A phenylalanine on one helix of the bacterial N-acetyltransferase YjaB sits in the middle of the site discussed here, ringed by side chains of a 77-residue minibinder. Every structure and binding effect described below is a computed prediction, not a measurement.

Target sequence: MIQKVNKTEYPELISVWESSVKATHDFLKPEDFIFYKELIPNFFDNVSLYCIKNDQQQIIGFVGTHDESLEMLFVTADQIGKGIGKRLLLYAINELKISKVDVNKENQTATSFYKHFGFEVKSTSDLDGCGKPYPILHLELTKKPLN

Starting binder sequence: FNMMDRLEKKYKGKKFSDFTEEELNNAKGVIRSMYKVYKREGERSPYTKEEYAELVQRAFGISLDEYLQLLNEVKAE

Computed backbone of the complex, before any changes:
């Protein structure tokens, strides 16, 4: 069941983010990872946050959206490949009405995932939003997923 | 990681004098995170002190003097 994240759960979101990024972003330099980990909590209040929990009420994945944009989608490392990301993405598309997502070009798994659900690359940036040399693909939904 | 660009869009055209308490806290939160990394990492910090200042000025559309005001408030915590 997808449910809204309370502010008291933000520390748990940081743990989910860390687990996910370590598993999916091995291209990041350690100093950049540390910087992004320290910075990310400042953005939780700027997005609408929803999560999936396991039977022990622990957050195993979350999504953050703002307007038409998917800003965050992270799944704990041990839950990757188990359909949690699909459930969160479809909720974001169908219920939260997002149509845009940015993804690190070097995160090939995530890029393939979004393309599978009907997103296309519309443009690229050579630098990320903090000016680091981590290229970004700017994707837009061009065909709503059937399932 | 494009969240700094989102901040730039959100604050575009907004005067520092018009920032709400929530917006001031958002800017201070970003500054606090950057200051913590800068102090902890020293020479290994991913950005110089000047580069951190420039990132914040761009993201929130504030001047150097306004940035320094907020930085001093963060340091006083």
């Amino acid at each position: 069941m997808i449910q809204k994240v309370n502010k008291t759960e933000y520390p748990e979101l940081i743990s989910v983010w860390e687990s996910s990024v370590k598993a999916t972003h091995d291209f990041l330099k350690p100093e950049d990872f540390i910087f992004y980990k320290e910075l990310i909590p400042n953005f939780f209040d700027n997005v609408s946050l929803y999560c999936i929990k396991n039977d022990q009420q622990q957050i195993i994945g979350f999504v953050g959206t703002h307007d038409e944009s998917l800003e965050m989608l992270f799944v704990t490392a041990d839950q990757i490949g188990k359909g949690i990301g699909k459930r969160l993405l479809l909720y974001a598309i169908n219920e939260l009405k997002i149509s845009k997502v940015d993804v690190n070009k070097e995160n090939q798994t995530a890029t393939s995932f979004y393309k599978h659900f009907g997103f296309e690359v519309k443009s690229t940036s050579d630098l990320d939003g903090c000016g680091k040399p981590y290229p970004i693909l700017h994707l837009e939904l061009t065909k709503k997923p059937l399932n | 990681f494009n969240m700094m660009d989102r901040l730039e869009k959100k604050y575009k055209g907004k005067k520092f004098s018009d920032f709400t308490e929530e917006e001031l806290n958002n800017a201070k939160g970003v500054i606090r995170s950057m200051y913590k990394v800068y102090k902890r990492e020293g020479e290994r910090s991913p950005y110089t002190k000047e580069e951190y200042a420039e990132l914040v000025q761009r993201a929130f559309g504030i001047s150097l003097d306004e940035y320094l005001q907020l930085l001093n408030e963060v340091k006083a915590e």

That phenylalanine is the target's F35, and the binder surrounds it with M34, V37, P46, Y47 and Y52. The binder's helix 2 also runs along the target's E38, L39 and N42, while its N-terminal F1 lies against the target's W17, H25, L28 and Y36. Each step changes the working design, the best one so far, and is compared with it. All changes are to the binder.

The predicted outcome of the first step, N2F+R6H+S33T, is a large loss of binding. No reliable pose emerges, so only the old contacts can be read. N2, near the N-terminus, hydrogen-bonds to the target's D102 and G129 backbone, and R6 in helix 1 forms a salt bridge with the target's E71. S33 in helix 2 hydrogen-bonds to the target's N42 and E38 backbone. Phenylalanine has no polar group, histidine is short and mostly neutral, and threonine adds a branch, so any of them could be responsible.

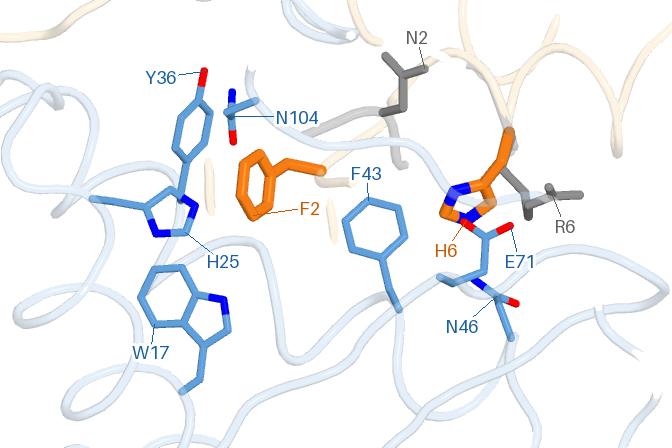
N2F and R6H laid onto the earlier pose, with old side chains gray, new ones orange and target residues, including W17, Y36, F43 and E71, blue. Dashes in these pictures mark polar contacts in a single prediction; the text follows the consensus of the predictions, so the two can differ.

The complex with the E41L variant is predicted to be much tighter than the working design's. In helix 2, E41 only grazes the target's I34, whereas leucine packs against both I34 and E31. The likely benefit is that a nonpolar side chain covers I34 and a negative charge leaves the neighborhood of E31. The binder's R40 also reaches I34 and its M34 reaches L39, although F1 slips off H25 and L28. E41L is carried forward.

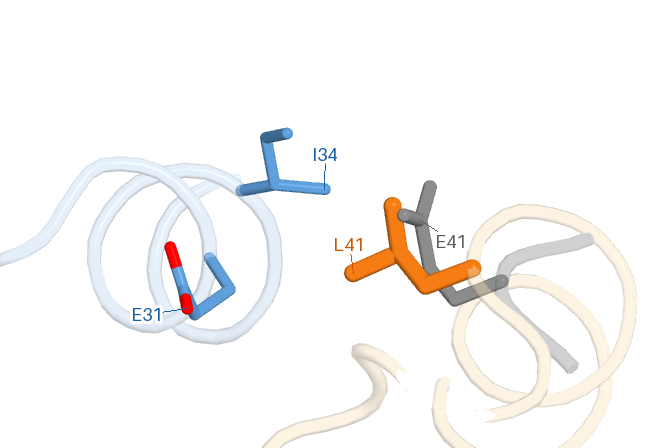
E41L beside target residues E31 and I34.

The modeled complex suggests that N26S+L41Q+Y47W greatly loosens binding. In helix 2, serine loses N26's hydrogen bond to the target's N42 backbone, and glutamine trades L41's packing for a hydrogen bond to the E31 backbone. In the following loop, tryptophan stays against the target's C130 and K132 but leaves F35, as does the binder's P46. Less nonpolar cover for I34 and F35 is a plausible cause, and the working design stands.

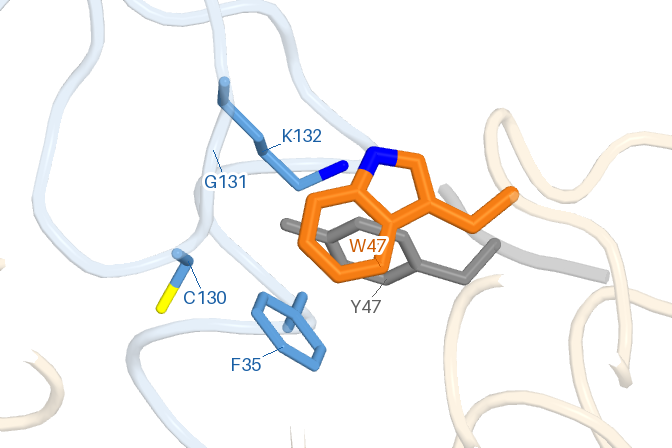
Y47W with target residues F35, C130, G131 and K132.

The outcome of Y47F is a predicted gain in binding. Phenylalanine keeps tyrosine's packing against the target's F35, C130 and K132 and gives up its hydrogen bond to the C130 backbone. This suggests that the ring does the useful work and that the hydroxyl may not repay the cost of burying it. The binder's F1 also returns to H25 and L28 and touches N104, which may contribute. Y47F joins the working design.

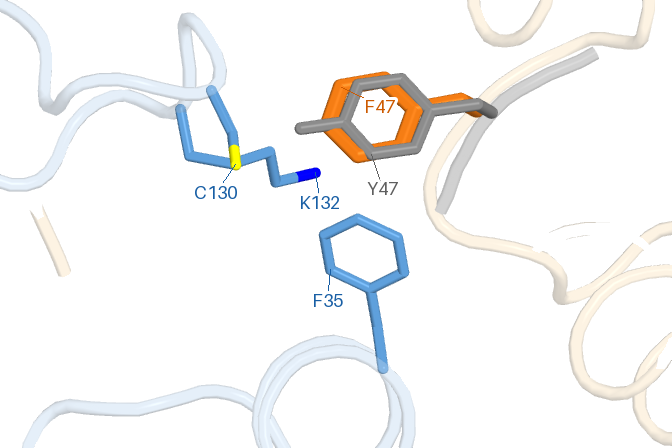
Y47F with target residues F35, C130 and K132.

The V30S variant is predicted to bind far less tightly than the working design. V30 in helix 2 packs against the target's N42. With serine there, the binder takes a different pose, and position 30 hydrogen-bonds to the target's S125, D126 and L127 instead. Valine's nonpolar bulk probably helps seat the helix, and the change is dropped.

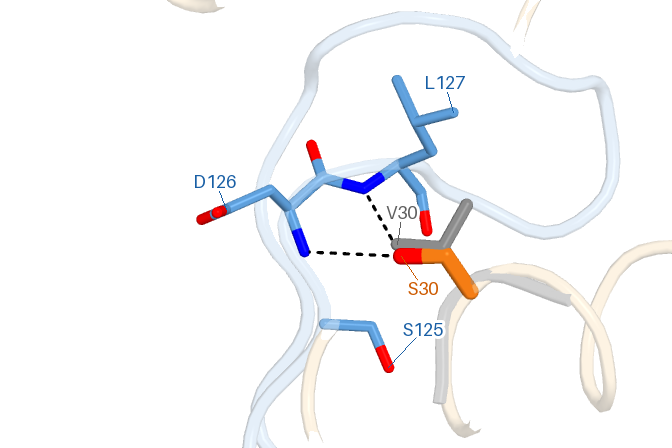
V30S with target residues S125, D126 and L127, the old binder laid onto the new pose.

Modeling suggests that N2D+M4K+L41V loosens binding sharply. The pose differs here too. Aspartate at position 2 finds no steady partner, perhaps because the target's D102 repels it. Lysine gives up M4's packing on the target's L39 and C130 and only brushes P133, while V41 ends up against N42 and F43. Two charges and a shorter side chain arrive together, so their effects cannot be separated. None is kept.

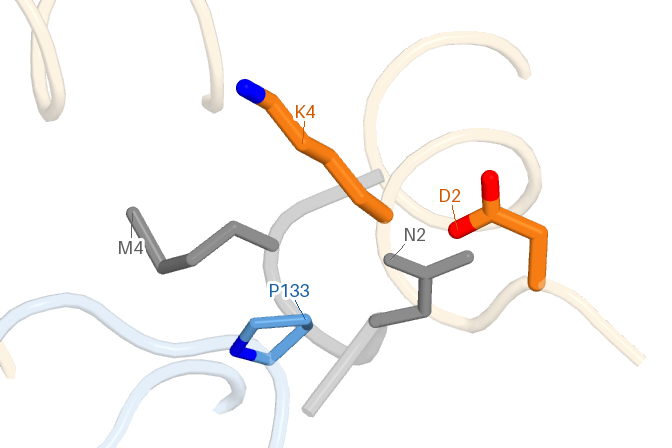
N2D and M4K with target residue P133, the old binder laid onto the new pose.

The computed outcome of E23D is no real change in binding. Neither acid makes a lasting target contact from this position in helix 2, and the charge is the same. The working design keeps E23.

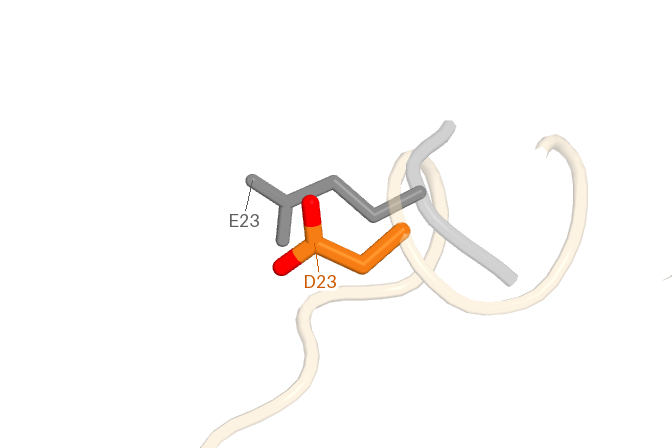
E23D, with no target residue near enough to draw.

The E8K variant is expected to bind about as tightly as the working design. Position 8 in helix 1 has no steady target contact with either charge. The binder's R6 gains a hydrogen bond to the target's H66 and F1 loses N104, with no evident net effect. E8 stays.

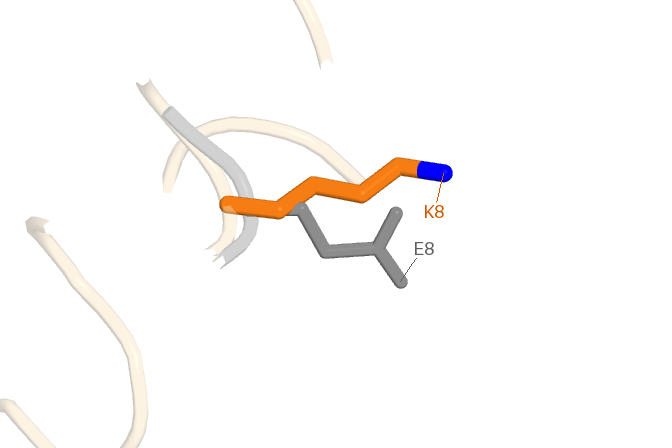
E8K, with no target residue close enough to show.

The model suggests that V30Y+S33N+L41A greatly weakens binding. It yields no dependable pose. All three positions lie on the contact face of helix 2. The larger tyrosine and asparagine may crowd the target's E38, L39 and N42, and alanine is probably too short to cover I34. The working design is unchanged.

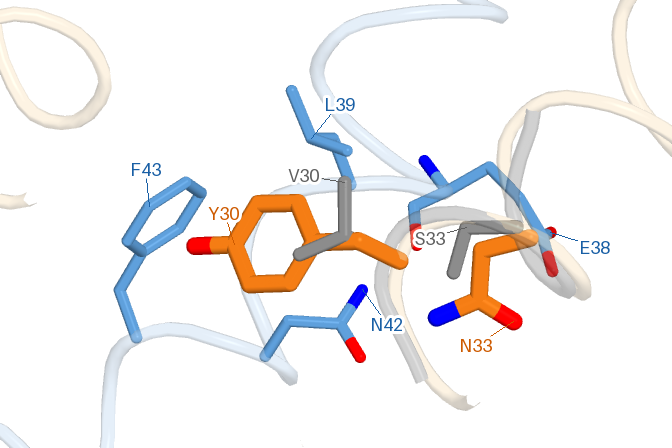
V30Y and S33N laid onto the earlier pose, with target residues E38, L39, N42 and F43.

The predicted outcome of L7Y+K36Q+Y52M is a loss of binding. In helix 1, tyrosine keeps L7's contact with the target's F43 and adds hydrogen bonds to N46 and the N42 backbone. However, glutamine loses K36's salt bridge to the target's E38, and methionine in helix 3 loses Y52's contact with F35. The binder's F1 also moves from W17, H25 and L28 toward L39, I40 and F43. These losses seem to outweigh the new bonds, and the set is discarded.

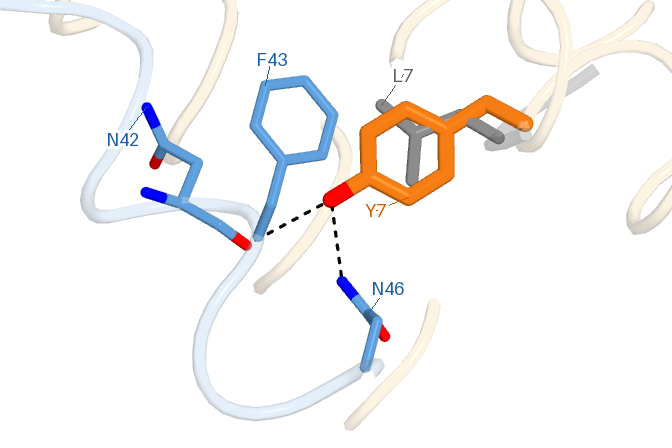
L7Y with target residues N42, F43 and N46.

The complex with the N25D variant is predicted to be about as tight as the working design's. This helix 2 position holds no steady target contact before or after, which probably explains why the added charge is tolerated. N25 is retained.

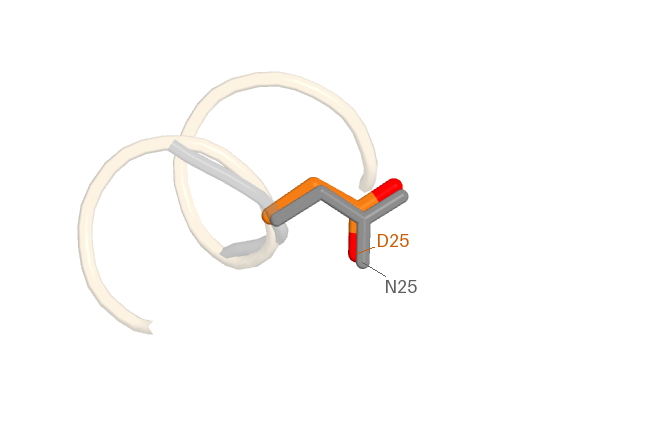
N25D, with no target residue within drawing range.

The modeled complex suggests that M34L loosens binding by a wide margin. M34 in helix 2 packs against the target's F35 and L39, whereas leucine reaches only F35. The binder's F1 also loses H25, L28 and N104. Methionine's longer, unbranched chain may fit this spot in a way that branched leucine cannot, despite their similar hydrophobicity. M34 stays.

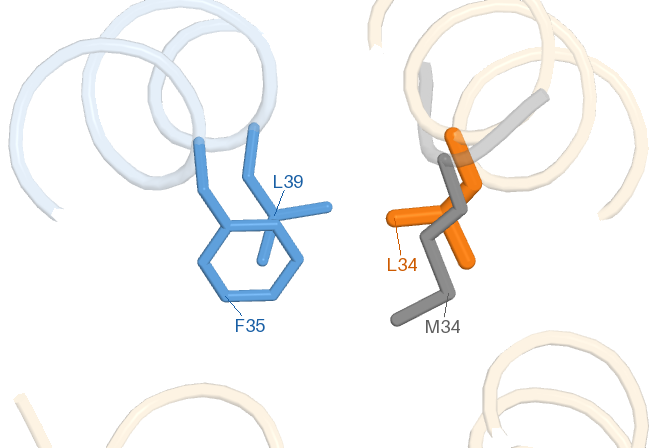
M34L with target residues F35 and L39.

The outcome of K9E+E23D+N26Q is a computed gain in binding. Positions 9 and 23 have no steady target contact before or after, and E23D was neutral alone. N26 by now only skims the target's N42 and N46, while the longer glutamine hydrogen-bonds to N46. That bond is a plausible source of the gain, but the charge reversal at position 9 is not tested separately. The binder's K10 loses its own bond to N46, and M34 loses L39, so that contact alone is unlikely to explain the M34L result. All three changes are carried forward.

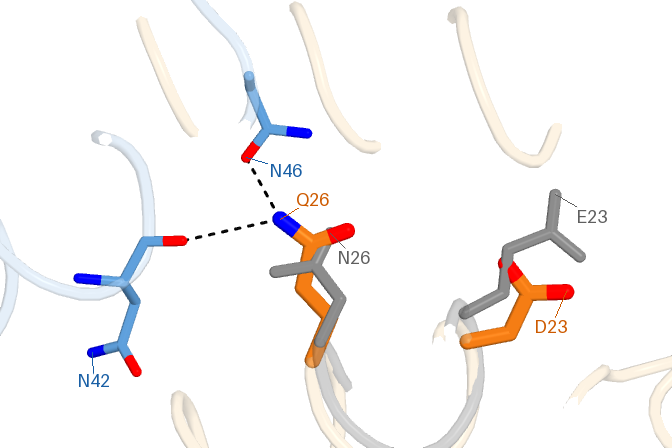
N26Q and E23D, with target residues N42 and N46.

The L7N+Q26E+S33D variant is predicted to bind much less tightly than the working design. The model cannot place it with confidence. Asparagine replaces the leucine that covers the target's F43, and glutamate removes the amide that bonds to N46. Aspartate puts a negative charge where S33 nestles against the target's E38. Each could plausibly hurt, and none is adopted.

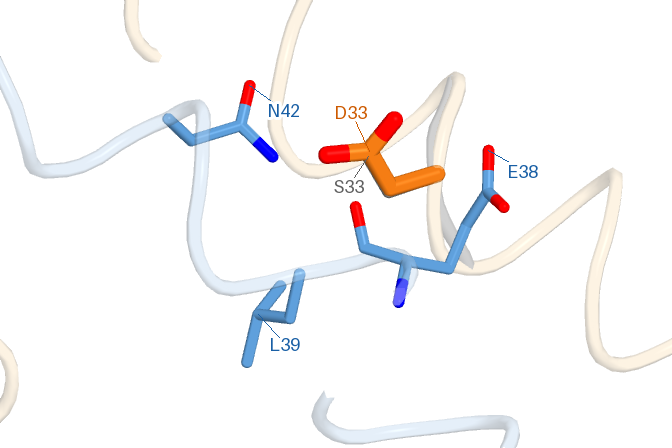
S33D laid onto the earlier pose, with target residues E38, L39 and N42.

Modeling suggests that M4A loosens binding. M4 in helix 1 spans the target's L39 and C130, while alanine barely reaches G129 and C130. The binder's R44 also loses its packing on E31. The space left by the shorter side chain is the likely cost, and M4 is kept.

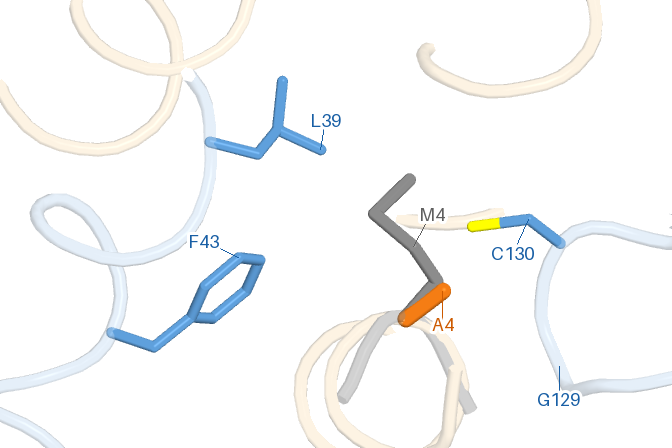
M4A with target residues L39, F43, G129 and C130.

The predicted outcome of M3F is essentially unchanged binding. In helix 1, phenylalanine keeps M3's contact with the target's F43 and extends to I40 and M72. Meanwhile the binder's M4 loses L39 and R44 loses its packing on E31, so gains and losses may cancel. The working design keeps M3.

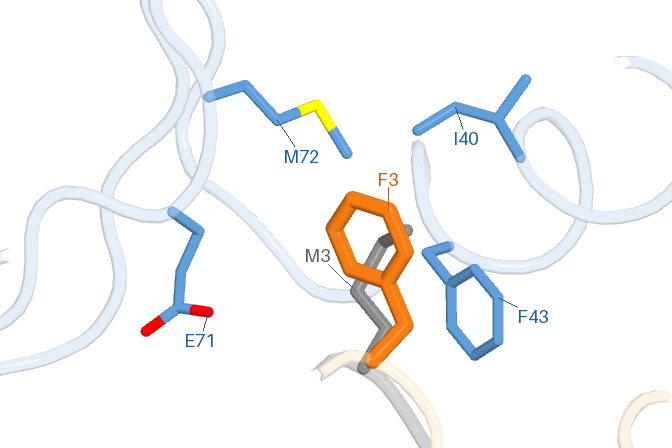
M3F with target residues I40, F43, E71 and M72.

The complex with the F1I+R44L+P46N variant is predicted to be far looser than the working design's. Isoleucine keeps the target's W17 and Y36 but loses H25, L28 and F1's backbone bond to G129. In the loop after helix 2, leucine gives up R44's salt bridge to the target's E31. Asparagine bonds to the target's D32 but loses P46's contacts with E31, F35 and K132, and the binder's F47 leaves F35 and C130. Both ends of the interface suffer, so no single change can be blamed. None is kept.

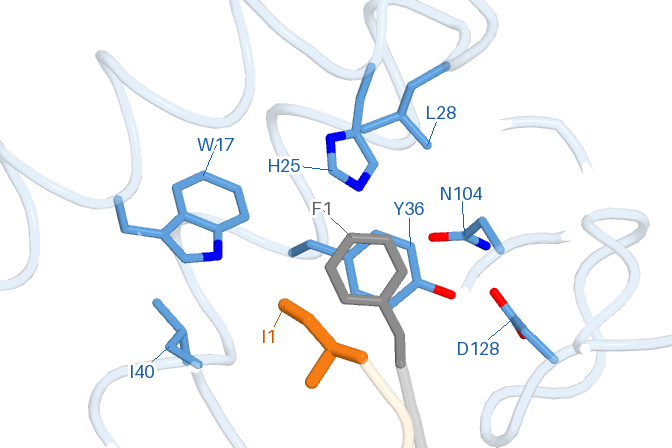
F1I among target residues including W17, H25, L28 and Y36.

The best design overall carries K9E+E23D+N26Q+E41L+Y47F. It has a confidently modeled interface and is predicted to bind much more tightly than the starting binder.

Its sequence is: FNMMDRLEEKYKGKKFSDFTEEDLNQAKGVIRSMYKVYKRLGERSPFTKEEYAELVQRAFGISLDEYLQLLNEVKAE

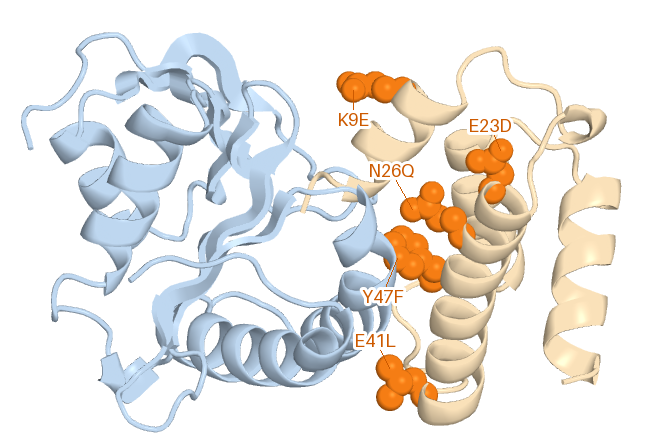
The whole final complex, with the target pale blue, the binder pale orange and side chains that differ from the start as orange spheres.

The predictions favor a binder that wraps the target's F35 and I34 in well-fitted nonpolar side chains. Single changes support leucine at binder position 41, phenylalanine over tyrosine at 47 and methionine over leucine at 34. They also support valine at 30 against the target's N42, and a long nonpolar residue at 4 against L39 and C130. Position 3 accepts methionine or phenylalanine beside the target's F43.

Evidence from combined changes is less certain. It favors keeping the binder's F1 among the target's W17, H25, L28 and Y36, L7 on F43, and P46 and Y52 on F35. It also favors basic residues at 6, 36 and 44 opposite the target's E71, E38 and E31, a small serine at 33, and amides at 2 and 26 for D102 and N46. Positions 8, 23 and 25 tolerate the changes tried. The predictions argue against shrinking the side chains at 4 and 30, uncovering F35 or I34, and placing acids beside the target's own acidic residues.